# A minibinder on the helical face of a HepT toxin

The binder covers a helical surface on a HepT family RNase toxin from a type VII toxin-antitoxin system of Tessaracoccus. Arginines and acidic side chains lie there beside a nonpolar patch of leucine, valine and alanine.

Target sequence: MVPKQFSDVVVLERLRLIERQLRTLADIEANPDRGVIEQLAVERILTQLVDLAVGINLHIVGSLGNVAPTDAAESFREAAAQGLIPRAVAEALIPSVGMRNVLIHEYVRVDEQRVNKAVPLALEQFERYVQSVARWLAAHAG

Starting minibinder, 74 residues: MDLVEFLEELYEEAEEAEEYDDELRDNILDKMRDFGVSEERIKKFEYALIASLRPENFLKNFRKQIDFVKEEEQ

All structures and outcomes here are computed predictions, with no measured affinities behind them. Each mutant is made from the best design so far and compared with it, and only improvements are carried forward.

## Helix 2 and the loop after helix 3

The binder's Asp22, in helix 2, forms a salt bridge with target Arg20. Replacing its acid with an amide, D22N, is predicted to impair binding. The mutant cannot be placed reliably on the target, which suggests that the charge matters.

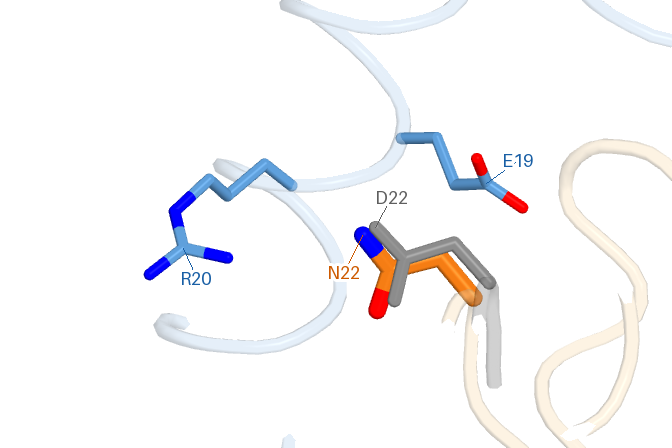
D22N beside target Glu19 and Arg20, with the old side chain gray, the new one orange and target residues blue. In every panel, a dashed line is a polar contact in that particular model; the text counts only contacts that most of the models share.

A51L enlarges a loop residue that rests against target Val130 and hydrogen-bonds through its backbone to Glu19. The predicted effect is negative. No dependable complex emerges, perhaps because leucine needs more room than this close approach allows.

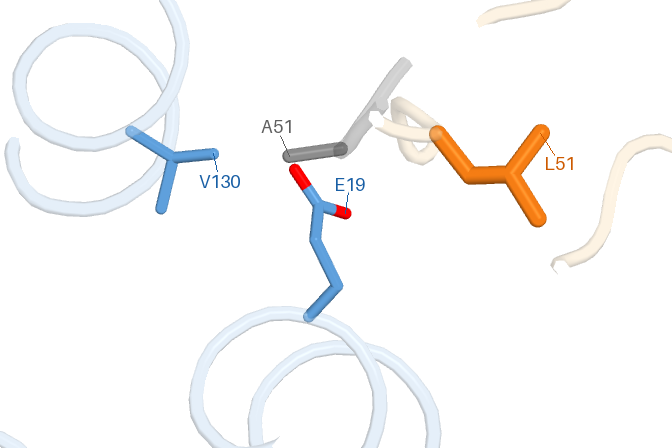
A51L with target Glu19 and Val130.

D22R reverses the charge paired with target Arg20 and is computed to be unfavorable. The binder's position becomes uncertain, plausibly through repulsion between the arginines.

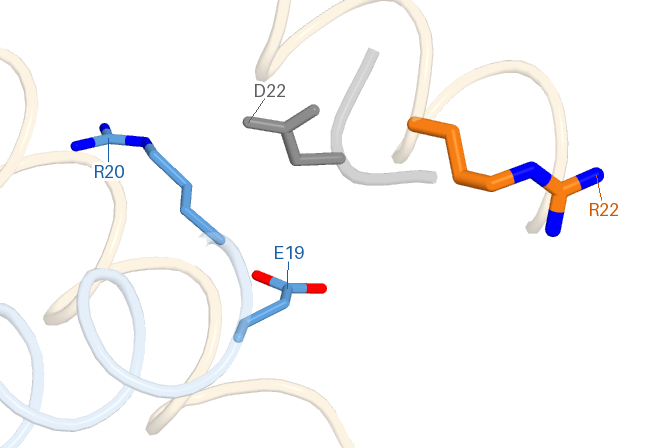
D22R laid onto the earlier pose, near target Glu19 and Arg20.

D21E, D22L, K43R and E46D come together. The binder's Asp21 lies against target Arg23, while Asp22, Lys43 and Glu46 form salt bridges with target Arg20, Asp8 and Arg16, respectively. The combination is predicted to impair binding and yields no trustworthy arrangement. Losing the acid at position 22 may contribute, but no mutation can be singled out.

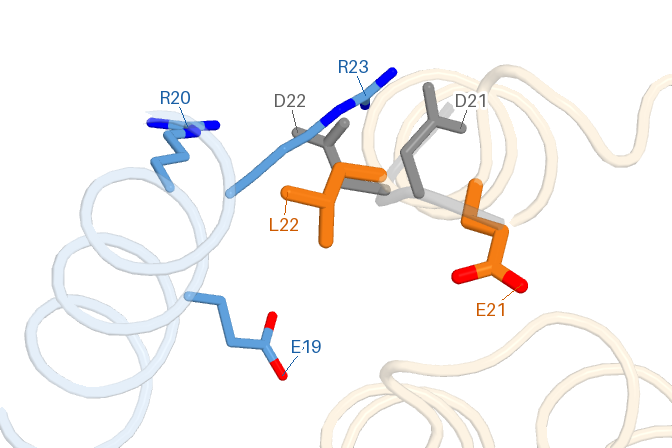
D22L and D21E with target Glu19, Arg20 and Arg23.

D22E keeps the charge facing target Arg20 and lengthens the side chain by a methylene. This is predicted to improve binding and is carried forward. Glu22 pairs with target Arg16 as well as Arg20, probably thanks to its longer reach. Binder Asp26 also gains a salt bridge to Arg16, and binder Ala51 settles against Glu19 and adds a backbone hydrogen bond to Gln131. The binder's Leu53 loses its packing with Leu22 and Arg23.

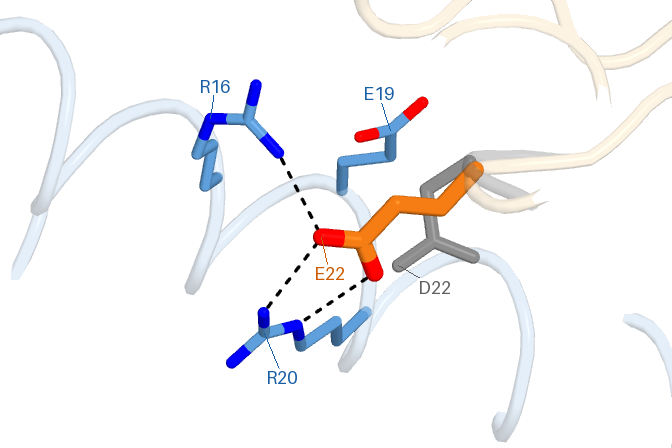
D22E with target Arg16, Glu19 and Arg20.

## The loops and their charged neighbors

Binder Tyr20, in the loop before helix 2, makes a backbone hydrogen bond to target Arg23. For Y20N, the predicted effect is strongly negative, and the model offers no convincing complex. The contacts do not explain this, since asparagine could make the same backbone bond.

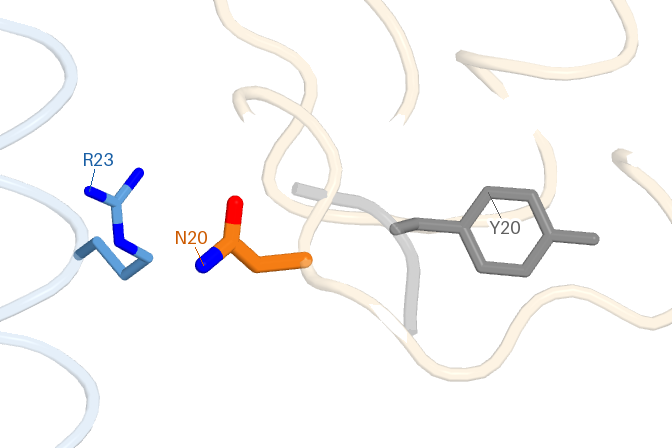
Y20N beside target Arg23.

A51E puts an acid where alanine touches target Glu19 and Val130 and bonds through its backbone to Glu19 and Gln131. It is computed to be highly unfavorable. The binder finds no settled placement, and both crowding and repulsion from Glu19 are likely causes.

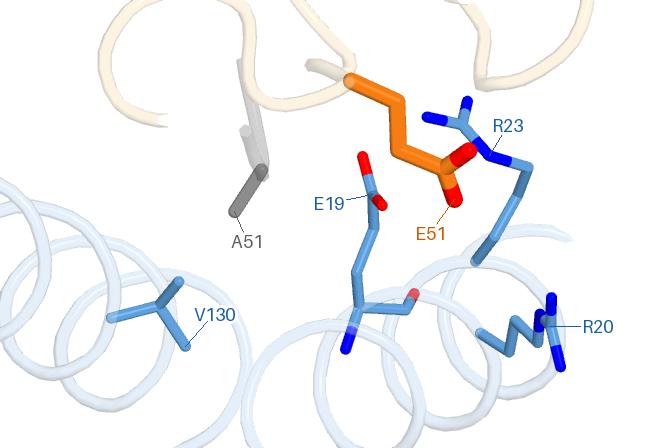
A51E laid onto the earlier pose, among target Glu19, Arg20, Arg23 and Val130.

A51G removes the methyl group from the same alanine, next to target Glu19 and Val130. The predicted effect is positive, and the mutation is kept. Gly51 retains only the backbone bond to Glu19, while binder Leu53 shifts its packing from target Glu127 to Leu22. Glycine's small size and flexibility may let the loop sit more comfortably.

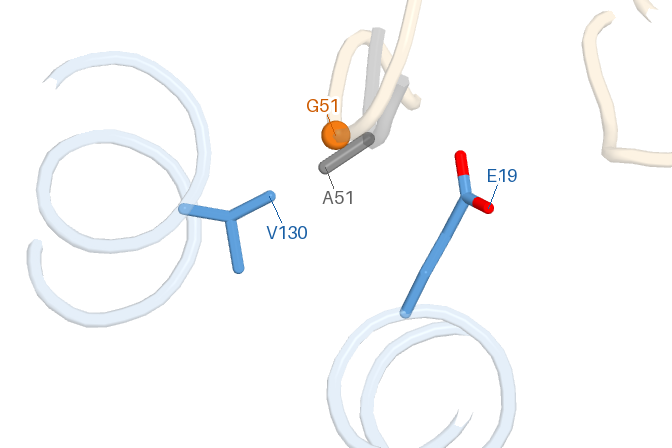
A51G with target Glu19 and Val130.

E22D shortens the acid bridging target Arg16 and Arg20, while R54H replaces a loop arginine paired with target Glu127. Together they are predicted to impair binding. Asp22 only grazes Glu19 and Arg20, and His54 scarcely reaches Glu127, although binder Leu53 regains packing there. Lost salt bridges at either position could be responsible.

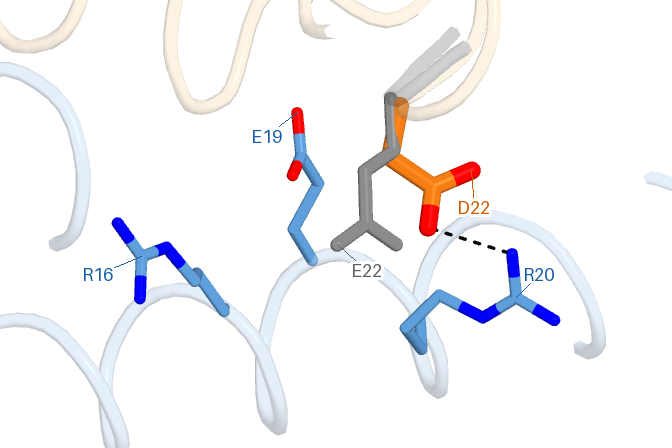
E22D with target Arg16, Glu19 and Arg20.

## Helices 3 and 4 around the nonpolar patch

One mutant combines E22Q, D26H, Y47W and L53I. Beforehand, binder Glu22 pairs with target Arg16 and Arg20, and Asp26 with Arg16. Binder Tyr47 hydrogen-bonds to Asp8 and covers Leu12, Leu137 and Ala138, while binder Leu53 touches Leu22 and makes a backbone bond to Glu127. The set is predicted to impair binding severely, leaving the bound geometry unresolved. Removing acids that face arginines is a plausible cause, though the bulkier ring and altered branching may contribute.

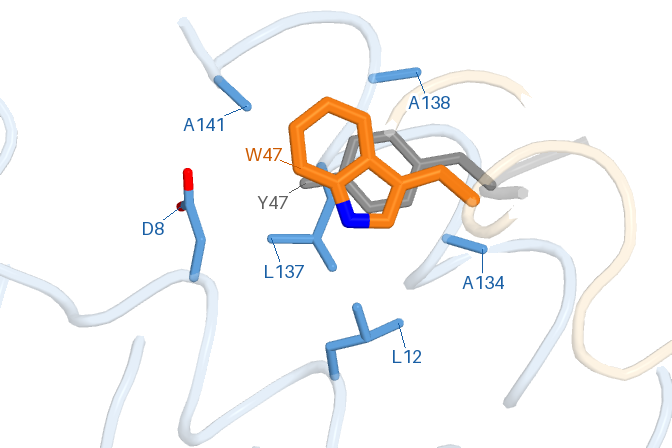
Y47W among target Asp8, Leu12, Ala134, Leu137 and Ala138.

N57V replaces a helix 4 asparagine that hydrogen-bonds to target Glu127. The predicted effect is neutral, so Asn57 stays. Valine merely brushes Glu127 and Gln131, suggesting that the hydrogen bond adds little.

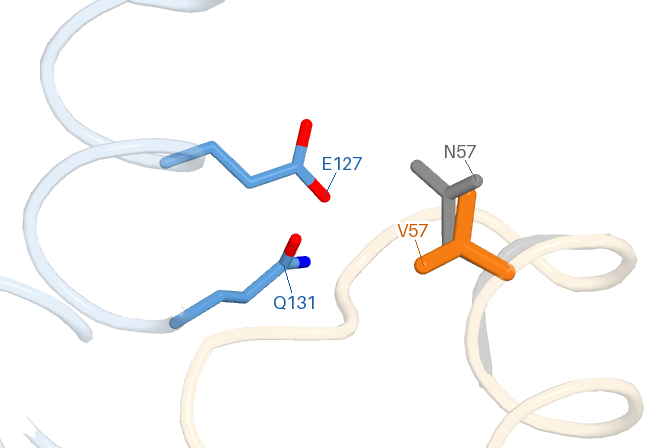
N57V with target Glu127 and Gln131.

In helix 3, binder Glu46 lies against target Leu12 and forms a salt bridge with Arg16. E46Q is predicted to leave binding about unchanged and is not adopted. Gln46 keeps the packing without the bridge, so this charge appears dispensable.

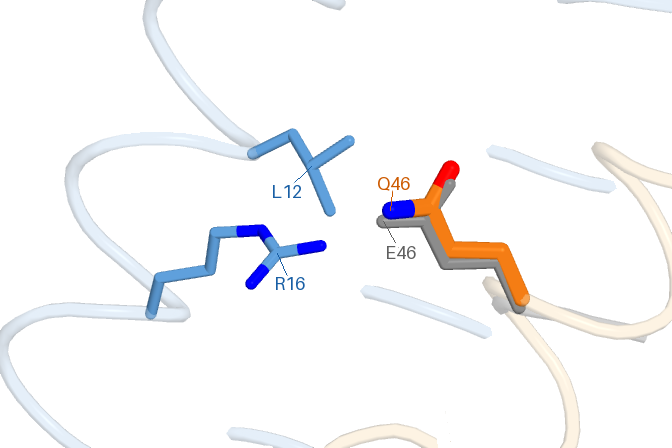
E46Q with target Leu12 and Arg16.

R25M and K43R alter binder Arg25, which pairs with target Glu19 close to the like-charged Arg16, and binder Lys43, here only in glancing contact with Asp8. The pair is computed to be unfavorable. Met25 makes marginal contact with Arg16, as does Arg43 with Asp8 and Leu12. Losing the Glu19 bridge may outweigh any relief from repulsion, though R25M is not tested alone.

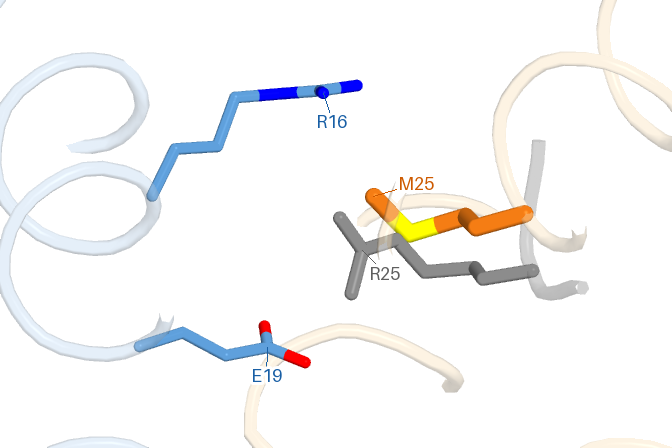
R25M with target Arg16 and Glu19.

Y47I removes the phenol group that hydrogen-bonds to target Asp8 and spreads over Leu12, Leu137 and Ala138. Here the predicted effect is negative. Isoleucine reaches only Ala134 and Ala138; shorter and lacking a hydroxyl, it apparently cannot span the patch to its polar edge.

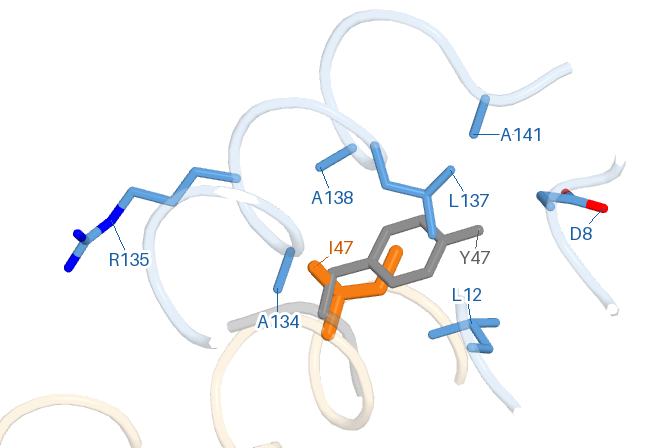
Y47I among target Asp8, Leu12, Ala134, Leu137 and Ala138.

## Across the interface, from target Arg23 to Arg135

A17S, Y20N, A48G and N57D are made together. Neither binder alanine has a lasting target contact; Tyr20 bonds through its backbone to target Arg23, and Asn57 hydrogen-bonds to target Glu127. The combination is computed to be favorable and becomes the best design so far.

Ser17 remains without a steady partner, Asn20 leans on Arg23, Gly48 makes a backbone bond to target Arg135, and Asp57 sits near the like-charged Glu127. Binder Asp21 and Glu22 gain salt bridges to Arg23, with Asp21 also nearing target Glu19. Binder Ile50 leaves Arg16 and Val130, and binder Leu53 loses its backbone bond to Glu127. The new arginine contacts may outweigh these costs, but no single mutation earns the credit. Y20N, so damaging alone in an earlier design, is at least tolerated in this setting.

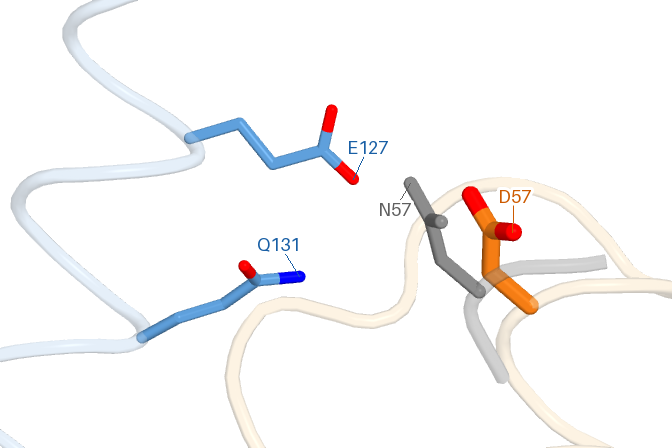
N57D with target Glu127 and Gln131.

I50L changes a loop residue that touches target Leu12 and Ala134 and makes a backbone bond to Arg135, while D57V removes the acid beside target Glu127. This mutant is predicted to improve binding, and both mutations are kept. Leu50 holds the packing without the bond, and Val57 lightly skims Glu127 and Gln131. Binder Leu53 trades packing against Glu127 for its former backbone bond. Relief of charge repulsion is a reasonable explanation, although leucine's shape may also help.

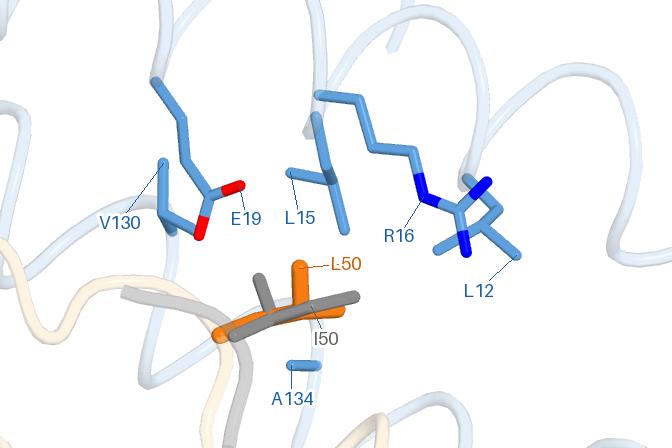
I50L among target Leu12, Leu15, Arg16, Glu19, Val130 and Ala134.

Binder Lys43 now forms a salt bridge with target Asp8. K43R alone is computed to be roughly neutral, and lysine stays. The arginine has no persistent target contact, implying that this bridge contributes little.

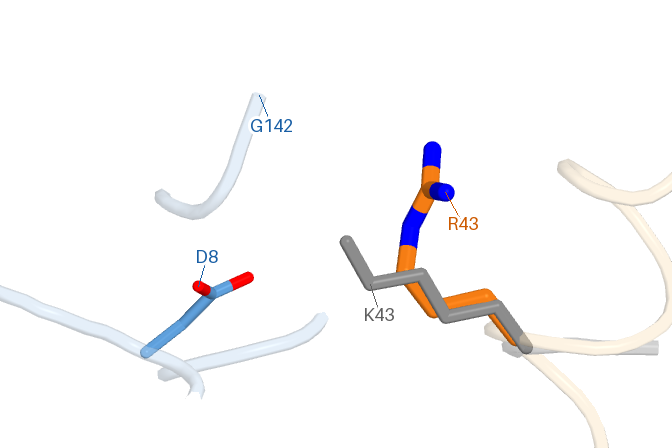
K43R with target Asp8 and Gly142.

G51E adds an acidic side chain where the binder's backbone bonds to target Glu19 and Gln131. The predicted effect is sharply negative, with no credible docking. As with A51E, bulk and negative charge probably keep the loop from approaching Glu19.

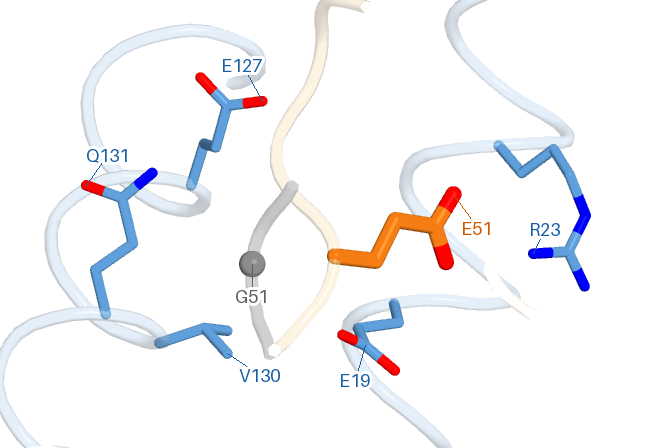
G51E laid onto the earlier pose, among target Glu19, Arg23, Glu127, Val130 and Gln131.

E22L puts a hydrocarbon side chain in place of the acid now paired with target Arg20 and Arg23. It is predicted to impair binding. Leu22 of the binder rests against Glu19 and Arg20, binder Asp21 loses its Arg23 bridge and its proximity to Glu19, and binder Tyr47 loses contact with Ala134. Nonpolar packing seems a poor substitute for charge pairing here.

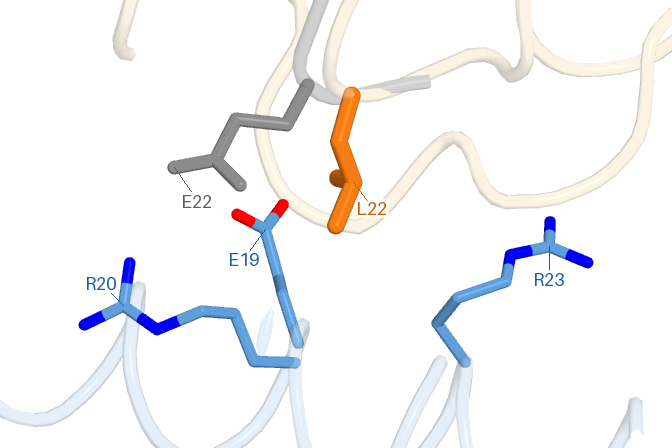
E22L with target Glu19, Arg20 and Arg23.

## What this surface asks of a binder

The best design overall carries A17S, Y20N, D22E, A48G, I50L, A51G and N57V relative to the start. It is predicted to bind far better, with a confidently modelled interface.

Final sequence: MDLVEFLEELYEEAEESEENDEELRDNILDKMRDFGVSEERIKKFEYGLLGSLRPEVFLKNFRKQIDFVKEEEQ

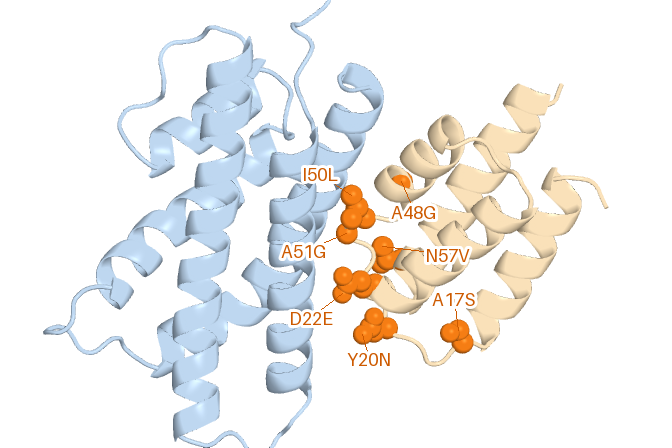
The final complex, with the target pale blue, the binder pale orange and side chains that differ from the start as orange spheres.

The predictions favor acids facing the target's arginines, above all glutamate at binder position 22, which pairs with Arg20 and Arg23 and is supported by binder Asp21. They also favor tyrosine at 47, spanning the target's nonpolar patch to Asp8, and glycine at 51, whose backbone bonds to target Glu19 and Gln131. Binder Leu50 and Leu53 supply packing on either side of that glycine.

Binder Arg25 and Arg54, paired with target Glu19 and Glu127, appear worth keeping, though that evidence comes from combined mutations. The salt bridges from binder positions 43 and 46 seem to matter less, and position 57 appears best left uncharged. The predictions weigh against a shorter, neutral or positive side chain at 22, against trading the ring at 47 for isoleucine, and against bulk at 51, especially with a negative charge.